User: The target is a histidine triad (HIT) family protein.

Target sequence: MFARADCVFCAIEAGDAPAKIVARWLDAIAFTPLNPVTPGHTLVIPRVHVPDAVTDPAVTAATMHRAAGFAHEAFDHCNLITSVGEPATQTVFHLHIHVVPRTAGDGLLLPWTPQHAARYLTQD

Starting binder: GPSFSSREEMYAILVAAMKAFAQYKKENGDSDDPDYLDTEEFKEFLIENFGLSEEEADELLNFY

Predicted complex (target, then binder):
Amino acid sequence: MFARADCVFCAIEAGDAPAKIVARWLDAIAFTPLNPVTPGHTLVIPRVHVPDAVTDPAVTAATMHRAAGFAHEAFDHCNLITSVGEPATQTVFHLHIHVVPRTAGDGLLLPWTPQHAARYLTQD
Amino acid sequence: GPSFSSREEMYAILVAAMKAFAQYKKENGDSDDPDYLDTEEFKEFLIENFGLSEEEADELLNFY
Repeated sequence: MFARADCVFCAIEAGDAPAKIVARWLDAIAFTPLNPVTPGHTLVIPRVHVPDAVTDPAVTAATMHRAAGFAHEAFDHCNLITSVGEPATQTVFHLHIHVVPRTAGDGLLLPWTPQHAARYLTQD
Repeated sequence: GPSFSSREEMYAILVAAMKAFAQYKKENGDSDDPDYLDTEEFKEFLIENFGLSEEEADELLNFY
């Protein structure tokens, strides 16, 4: 998989790659994804390189602490999402937590959204 | 399509391009906010300097 030297998020943390930085903490940074799905979509990452949310739970807990605090101050409603592995759509193997602001009717899907919609298609 | 042979190749190109773009901006662009990324400018940079098609650049920009 990706090594620390080849990690785009490590490069962003080091100042070697550009990003729209929106917050900095001792142990984490927050920046805008390349392709945000909604206004305010933010990635929160630990400064240390761990590949995902399950490899080092203490780092994950600290990163989630920062993500939750950021979300609490920034948005009334959001999803906090992290994916582990390519089948779960993970593309960069440096732990990141998506903070995805939500508003009614925004059309963004979650794993259960198609199941709920399918109830209406099968109502006879 | 035949854009990239693998996600590993695509990711390696993304990492290299992001680092090159940061250096390009230091040499040729605005220096007031080194932590800013203009994705439209980055897309143009990918096409012009890495020889990517518009489709390939869009694939990289959807990476995260």

Model: Every structure and binding verdict here comes from computation, not measurement.

User: Is the binder variant with p.Met18Ala and p.Asp35Tyr expected to keep, gain or lose binding?

Model: It is expected to lose binding, so the start remains the running best. Binder Met18 rests against target Val8 and Pro18, which alanine only grazes. Binder Tyr35 reaches target Gly15 and Ala19, but gives up aspartate's salt bridge to target Arg24 and backbone hydrogen bonds with target Lys20 and Ile21.

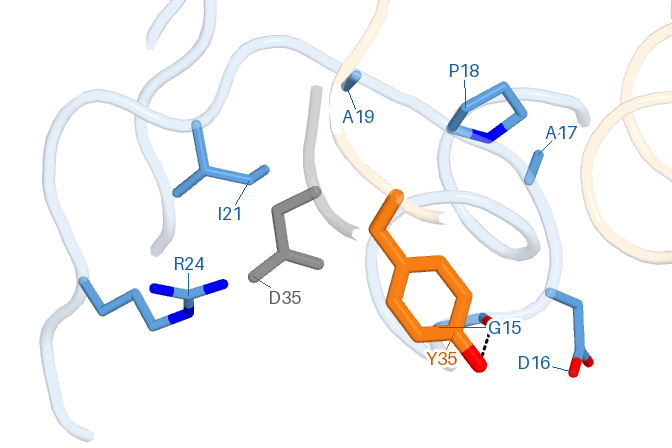
Binder p.Asp35Tyr near target Gly15, Ile21 and Arg24, with the old side chain gray, the new orange and target residues blue. In every panel, a dashed line is a polar contact in that particular model; the text follows the consensus of the predictions, so the two can differ.

User: Would p.Leu37Ala with p.Phe63Leu be predicted to bind less well than the running best?

Model: Yes, less well in the prediction. Binder residue 37 trades target Pro18 and Ala19 for Pro36, and binder residue 63 stops packing against target Thr91 and Val92. The binder shifts, perhaps because the smaller side chains anchor it poorly.

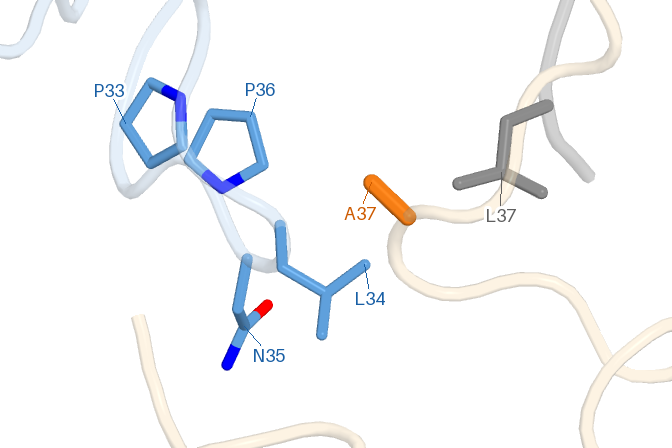
Binder p.Leu37Ala near target Leu34 and Pro36, with the old binder laid onto the new pose.

User: Do p.Leu60Phe and p.Phe63Tyr reduce modelled affinity?

Model: Yes, modelled affinity decreases. Binder residue 60 still skims target Leu34, and binder Tyr63 keeps phenylalanine's contacts. Elsewhere, a backbone bond to target Ile21 goes and a salt bridge to target Glu86 appears, leaving no clear explanation.

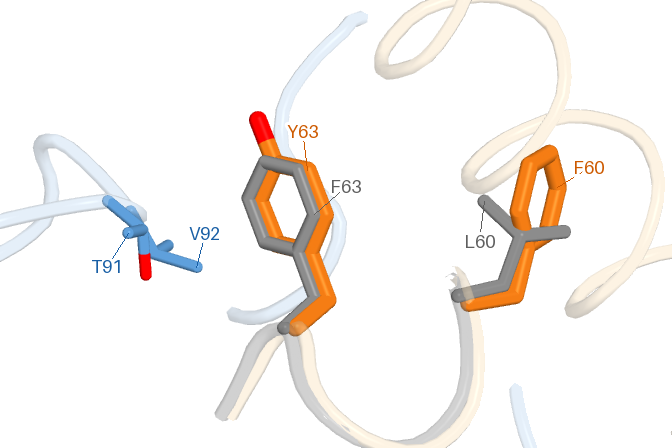
Binder p.Phe63Tyr and p.Leu60Phe, with target Thr91 and Val92.

User: Is predicted binding diminished with p.Tyr11Phe and p.Asn62Thr?

Model: Yes, predicted binding is greatly diminished, and the variant cannot be placed reliably. In the running best, binder Tyr11 hydrogen-bonds to target Val8's backbone, and binder Asn62 to target Asn35. Phenylalanine lacks the hydroxyl and threonine has less reach, so both bonds may be lost.

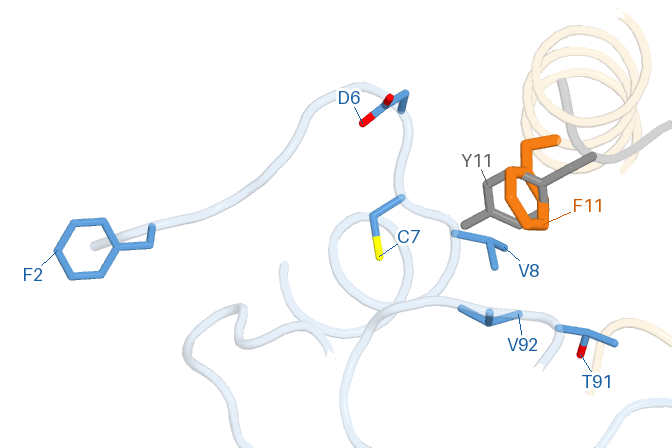
Binder p.Tyr11Phe near target Val8 and Val92.

User: Describe the computed binding consequence of p.Phe63Ile with p.Tyr64Glu.

Model: Decline. It is a large one, with no dependable binding arrangement. Binder Phe63 lies against target Thr91 and Val92, while binder Tyr64 nestles among target Val8, Phe9, Pro33, Leu34, Leu43 and Val92. Burying a charged glutamate in that hydrophobic pocket is probably costly, though the isoleucine may contribute.

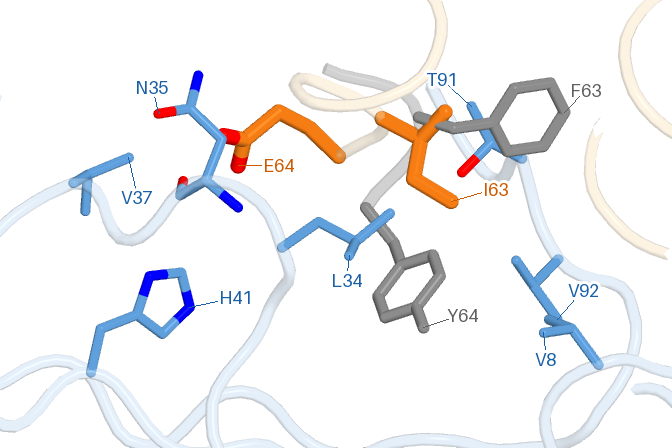
Binder p.Tyr64Glu and p.Phe63Ile laid onto the earlier pose, near target Val8, Leu34 and Val92.

User: Is predicted binding better after p.Glu9Ala and p.Pro34Ile, or not?

Model: Predicted to be better, yes, and this becomes the running best. Binder residue 9 makes no stable contact either way. Unlike the proline, binder Ile34 meets target Gly15 and Pro18 and forms a backbone hydrogen bond with target Ala19. Replacing proline frees a backbone NH, which may help, although neither swap is tested alone.

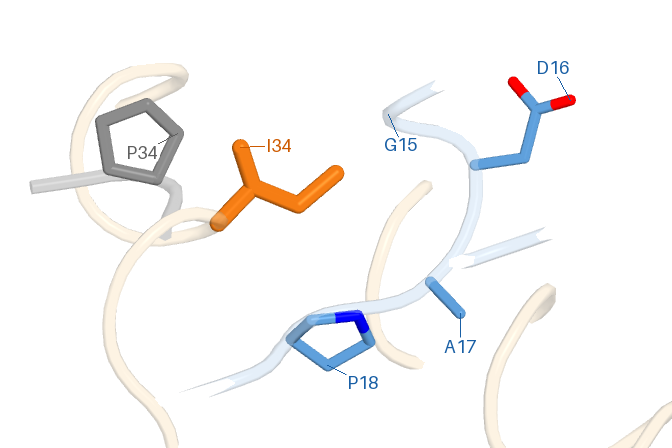
Binder p.Pro34Ile near target Gly15 and Pro18.

User: Should I expect p.Leu14Gln with p.Ile34Met to keep, gain or lose binding?

Model: Expect a large loss. In the binder's first helix, Leu14 presses against target Leu34, which polar glutamine hardly reaches. Binder Met34 retains target Pro18 and Ala19 but loses Gly15. Poorer hydrophobic packing is a plausible cause.

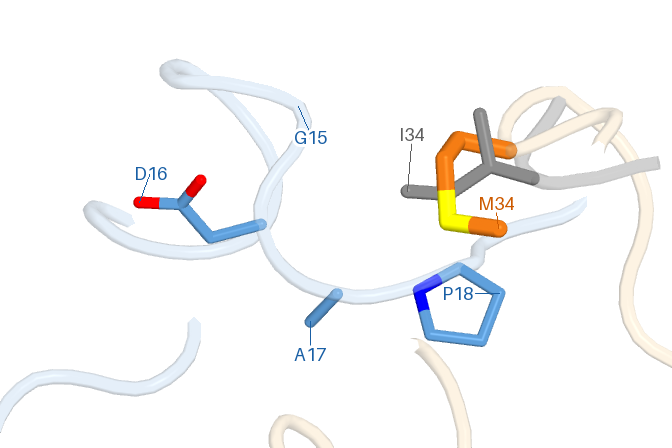
Binder p.Ile34Met near target Gly15 and Pro18.

User: Would p.Leu37Tyr with p.Tyr64Trp bind less well in the model?

Model: Yes, far less well in the model, with no trustworthy placement. Binder Leu37 normally fits against target Pro18 and Ala19, and binder Tyr64 fills the hydrophobic pocket. Either larger ring may be too bulky.

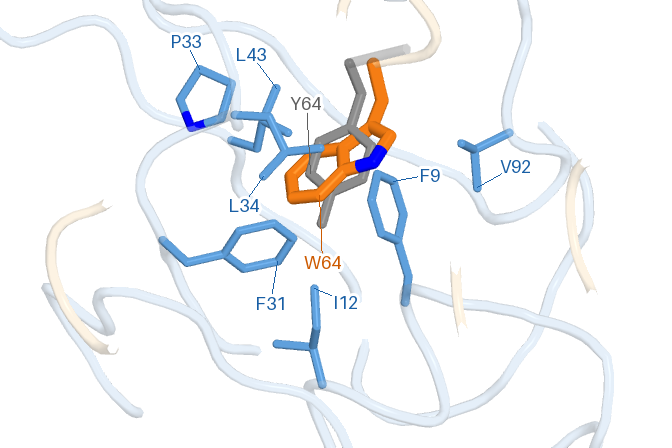
Binder p.Tyr64Trp near target Phe9, Leu34 and Leu43.

User: Do p.Asn62Thr and p.Phe63Leu reduce computed affinity?

Model: No, computed affinity seems steady, and the running best stays. Binder Thr62 loses the hydrogen bond to target Asn35. Binder Leu63 loses the ring's packing but keeps its backbone bond to target Thr91. This tolerance suggests that p.Tyr11Phe is the more damaging swap in the earlier pair with p.Asn62Thr.

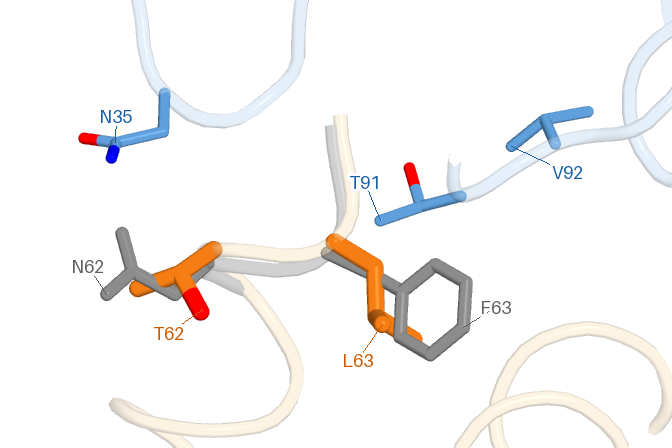
Binder p.Phe63Leu and p.Asn62Thr near target Asn35, Thr91 and Val92.

User: Is modelled binding diminished with p.Tyr11Lys and p.Ile34Val?

Model: Yes, modelled binding falls sharply. Binder Lys11 gains a salt bridge to target Asp6 but loses tyrosine's packing and hydrogen bond with target Val8. Binder Val34 also lets go of target Pro18. The new charge pair apparently cannot compensate.

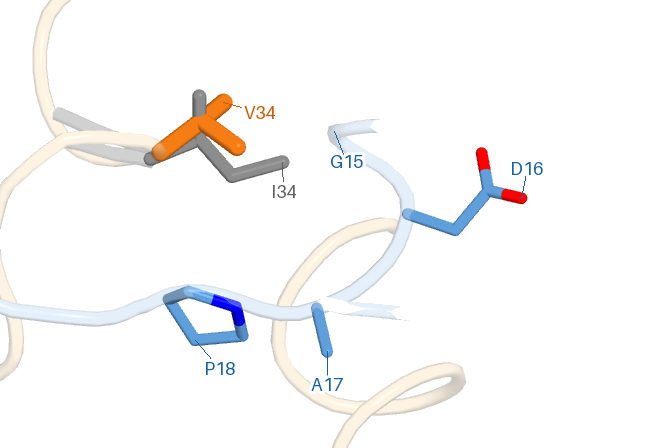
Binder p.Ile34Val near target Gly15 and Pro18.

User: What is the predicted binding consequence of p.Met18Tyr with p.Tyr64Gly?

Model: Decline. The predicted drop is steep, and no reliable complex emerges. Glycine removes the binder's pocket-filling side chain, while binder Tyr18 may crowd target Val8 and Pro18, where methionine fits.

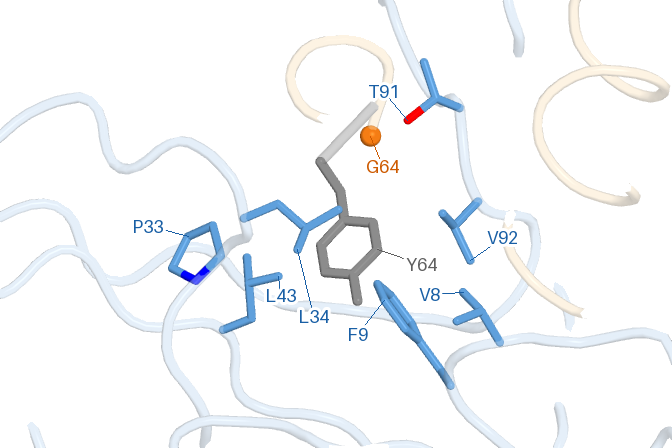
Binder p.Tyr64Gly laid onto the earlier pose, near target Phe9, Leu34 and Leu43.

User: Is computed binding better after p.Leu14Met and p.Val15Ile, or not?

Model: No, it is computed to be much worse. Binder residue 14 switches from target Leu34 to Val8, and binder residue 15 adds target Cys7 to Asp6 and Val8. These modest changes do not explain so large a drop.

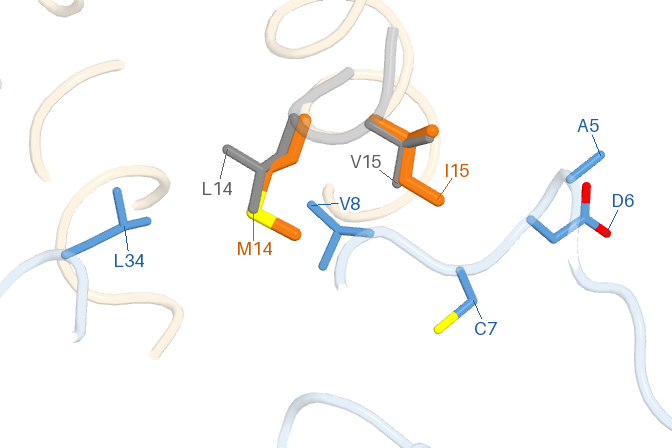
Binder p.Val15Ile and p.Leu14Met near target Asp6, Val8 and Leu34.

User: Is p.Tyr36Asn with p.Thr39Val expected to keep, gain or lose binding?

Model: It is expected to gain, and both swaps join the running best. Binder Asn36 preserves a backbone bond to target Ala19, and binder Leu37 adds another. Binder Val39 settles against target Leu34, which threonine only brushes, and binder Leu61 packs there too. Exchanging a hydroxyl for a methyl plausibly suits that nonpolar spot, though either swap could be responsible.

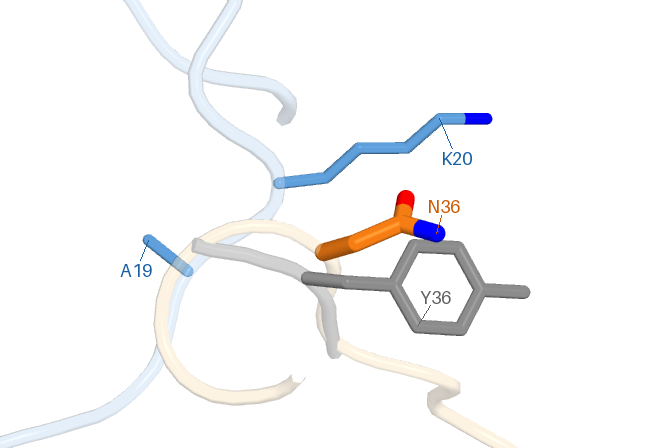
Binder p.Tyr36Asn near target Ala19 and Lys20.

User: Would p.Ile34Trp with p.Leu61Phe be predicted to bind less well?

Model: Yes, far less well in the prediction. Binder Phe61 still contacts target Leu34, but binder Trp34 loses isoleucine's packing against target Pro18. Binder residues 34 to 36 also lose backbone bonds to target Ala19 and Ile21, suggesting that the added bulk disturbs this pairing.

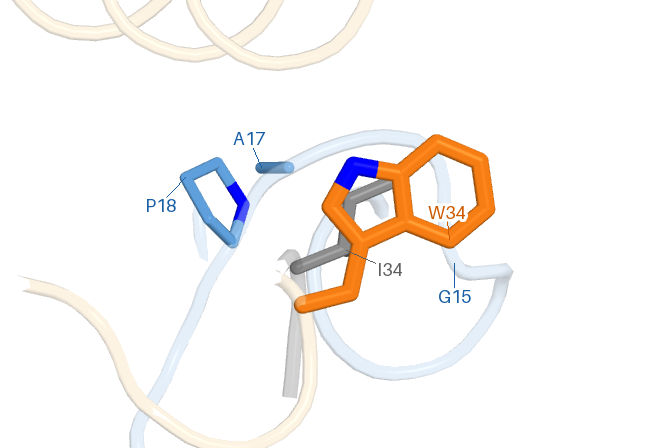
Binder p.Ile34Trp near target Gly15 and Pro18.

User: Do p.Ile34Arg and p.Asp35Asn reduce predicted affinity?

Model: Yes, predicted affinity decreases. Binder Arg34 keeps the backbone bond to target Ala19 without packing against target Pro18. Binder Asn35 turns the salt bridge with target Arg24 into a hydrogen bond. Both swaps make the binder more positive near that arginine, which is probably unfavorable.

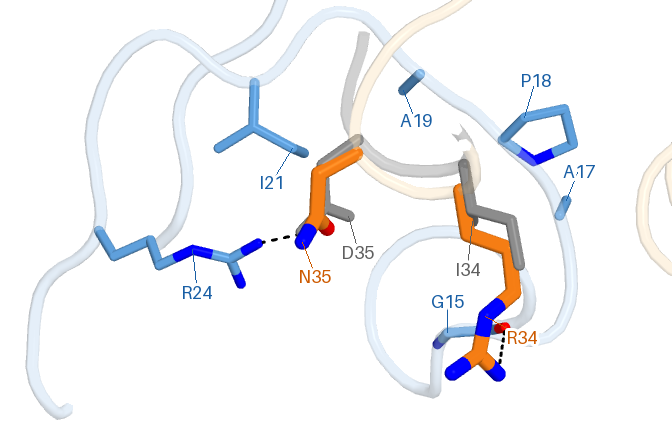
Binder p.Asp35Asn and p.Ile34Arg near target Pro18, Ile21 and Arg24.

User: Is computed binding diminished with p.Met18Ala and p.Lys26Arg?

Model: No, computed binding is enhanced, making this the running best. Binder Ala18 again gives up close packing with target Val8 and Pro18. However, where lysine has no lasting contact, binder Arg26 forms a salt bridge with target Asp16 and a hydrogen bond to target Gly15's backbone. Since p.Met18Ala appears in both a loss and a gain, its own effect is unresolved.

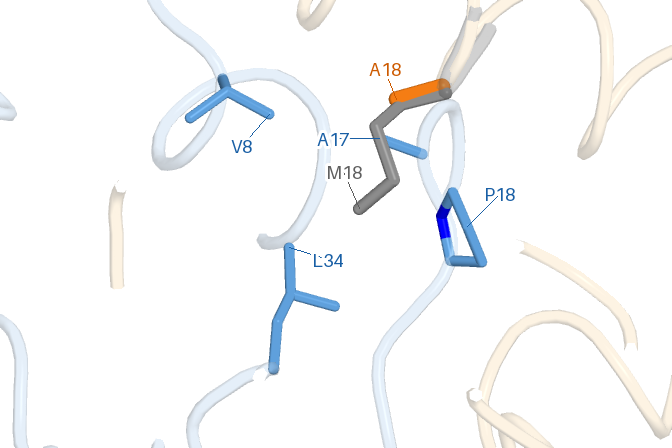
Binder p.Met18Ala near target Val8 and Pro18.

User: Give a verdict on the modelled binding consequence of p.Leu14Ile with p.Leu61Ala.

Model: Decline. It is severe, leaving the binder's position uncertain. In the running best, binder Leu61 leans on target Leu34, while binder Leu14 only grazes it. The swaps may uncover that patch or unsettle the binder's own core.

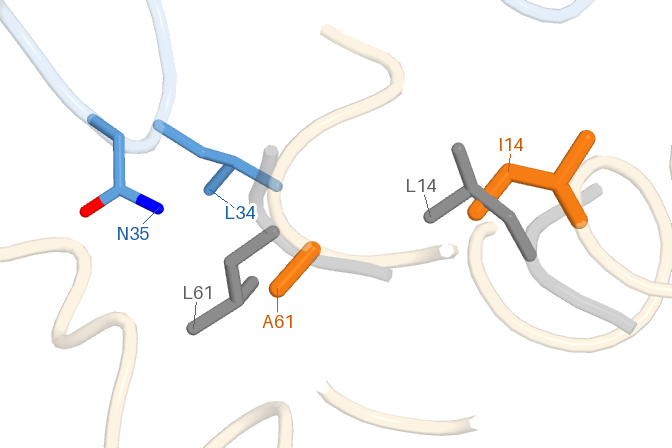
Binder p.Leu61Ala and p.Leu14Ile near target Leu34 and Asn35.

User: Is predicted binding better after p.Phe21Ile and p.Leu37His, or not?

Model: No, it is predicted to be far worse, without a credible docking position. Binder Phe21 and Leu37 both cover target Pro18 in the running best. A smaller isoleucine and a more polar histidine probably break up that hydrophobic cluster.

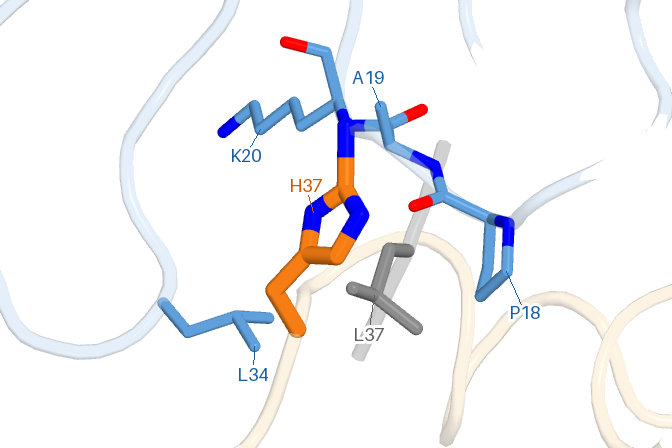
Binder p.Leu37His near target Pro18 and Ala19.

User: Is p.Lys19Arg with p.Phe63Leu expected to keep, gain or lose binding?

Model: It is expected to keep it, so neither swap is carried forward. Binder Arg19 retains the hydrogen bond to target Ala5's backbone and adds a salt bridge to target Asp16. Binder Leu63 keeps its backbone bond to target Thr91 but loses the packing there. The effects may be small or may cancel.

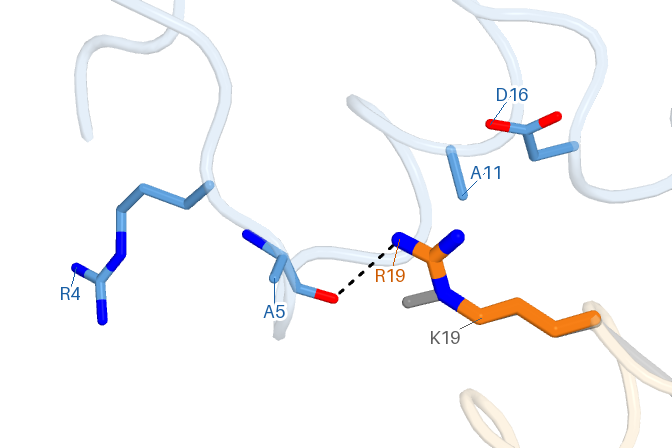
Binder p.Lys19Arg near target Ala5 and Asp16.

User: Which design is best overall?

Model: The one combining p.Glu9Ala, p.Met18Ala, p.Lys26Arg, p.Pro34Ile, p.Tyr36Asn and p.Thr39Val. It is predicted to bind far better than the start, with a confidently modelled interface.

Final binder: GPSFSSREAMYAILVAAAKAFAQYKRENGDSDDIDNLDVEEFKEFLIENFGLSEEEADELLNFY

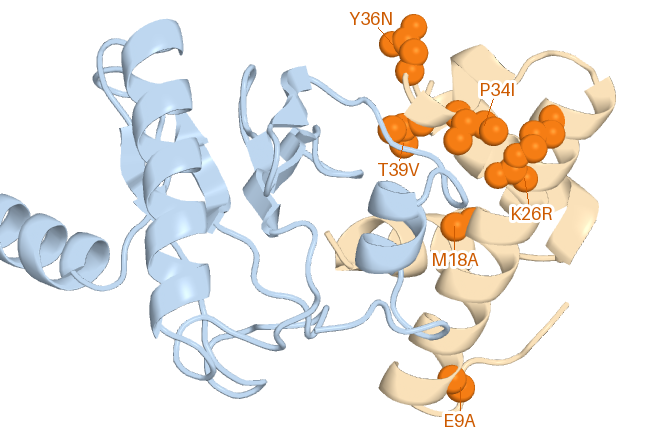
The final complex, with the target pale blue, the binder pale orange and side chains that differ from the start as orange spheres.

User: What does this target want from a binder?

Model: The predictions favor two binder tyrosines: Tyr64 in the pocket around target Phe9 and Leu43, and Tyr11 hydrogen-bonded to target Val8. They also favor nonpolar cover, with binder Phe21 and Leu37 over target Pro18, and binder Val39, Phe42 and Leu61 around target Leu34.

The preferred polar contacts pair the backbone of binder residues 34 to 37 with target Ala19 and Ile21, binder Asp35 with target Arg24, and binder Arg26 with target Asp16. Isoleucine fares best at binder position 34, while binder positions 62 and 63 can tolerate threonine and leucine.

Because the swaps come in pairs, individual roles remain inferences. Still, the predictions argue against replacing binder Tyr11, Leu14, Leu37 or Tyr64, putting a bulky ring at binder position 34, or removing the negative charge of binder Asp35.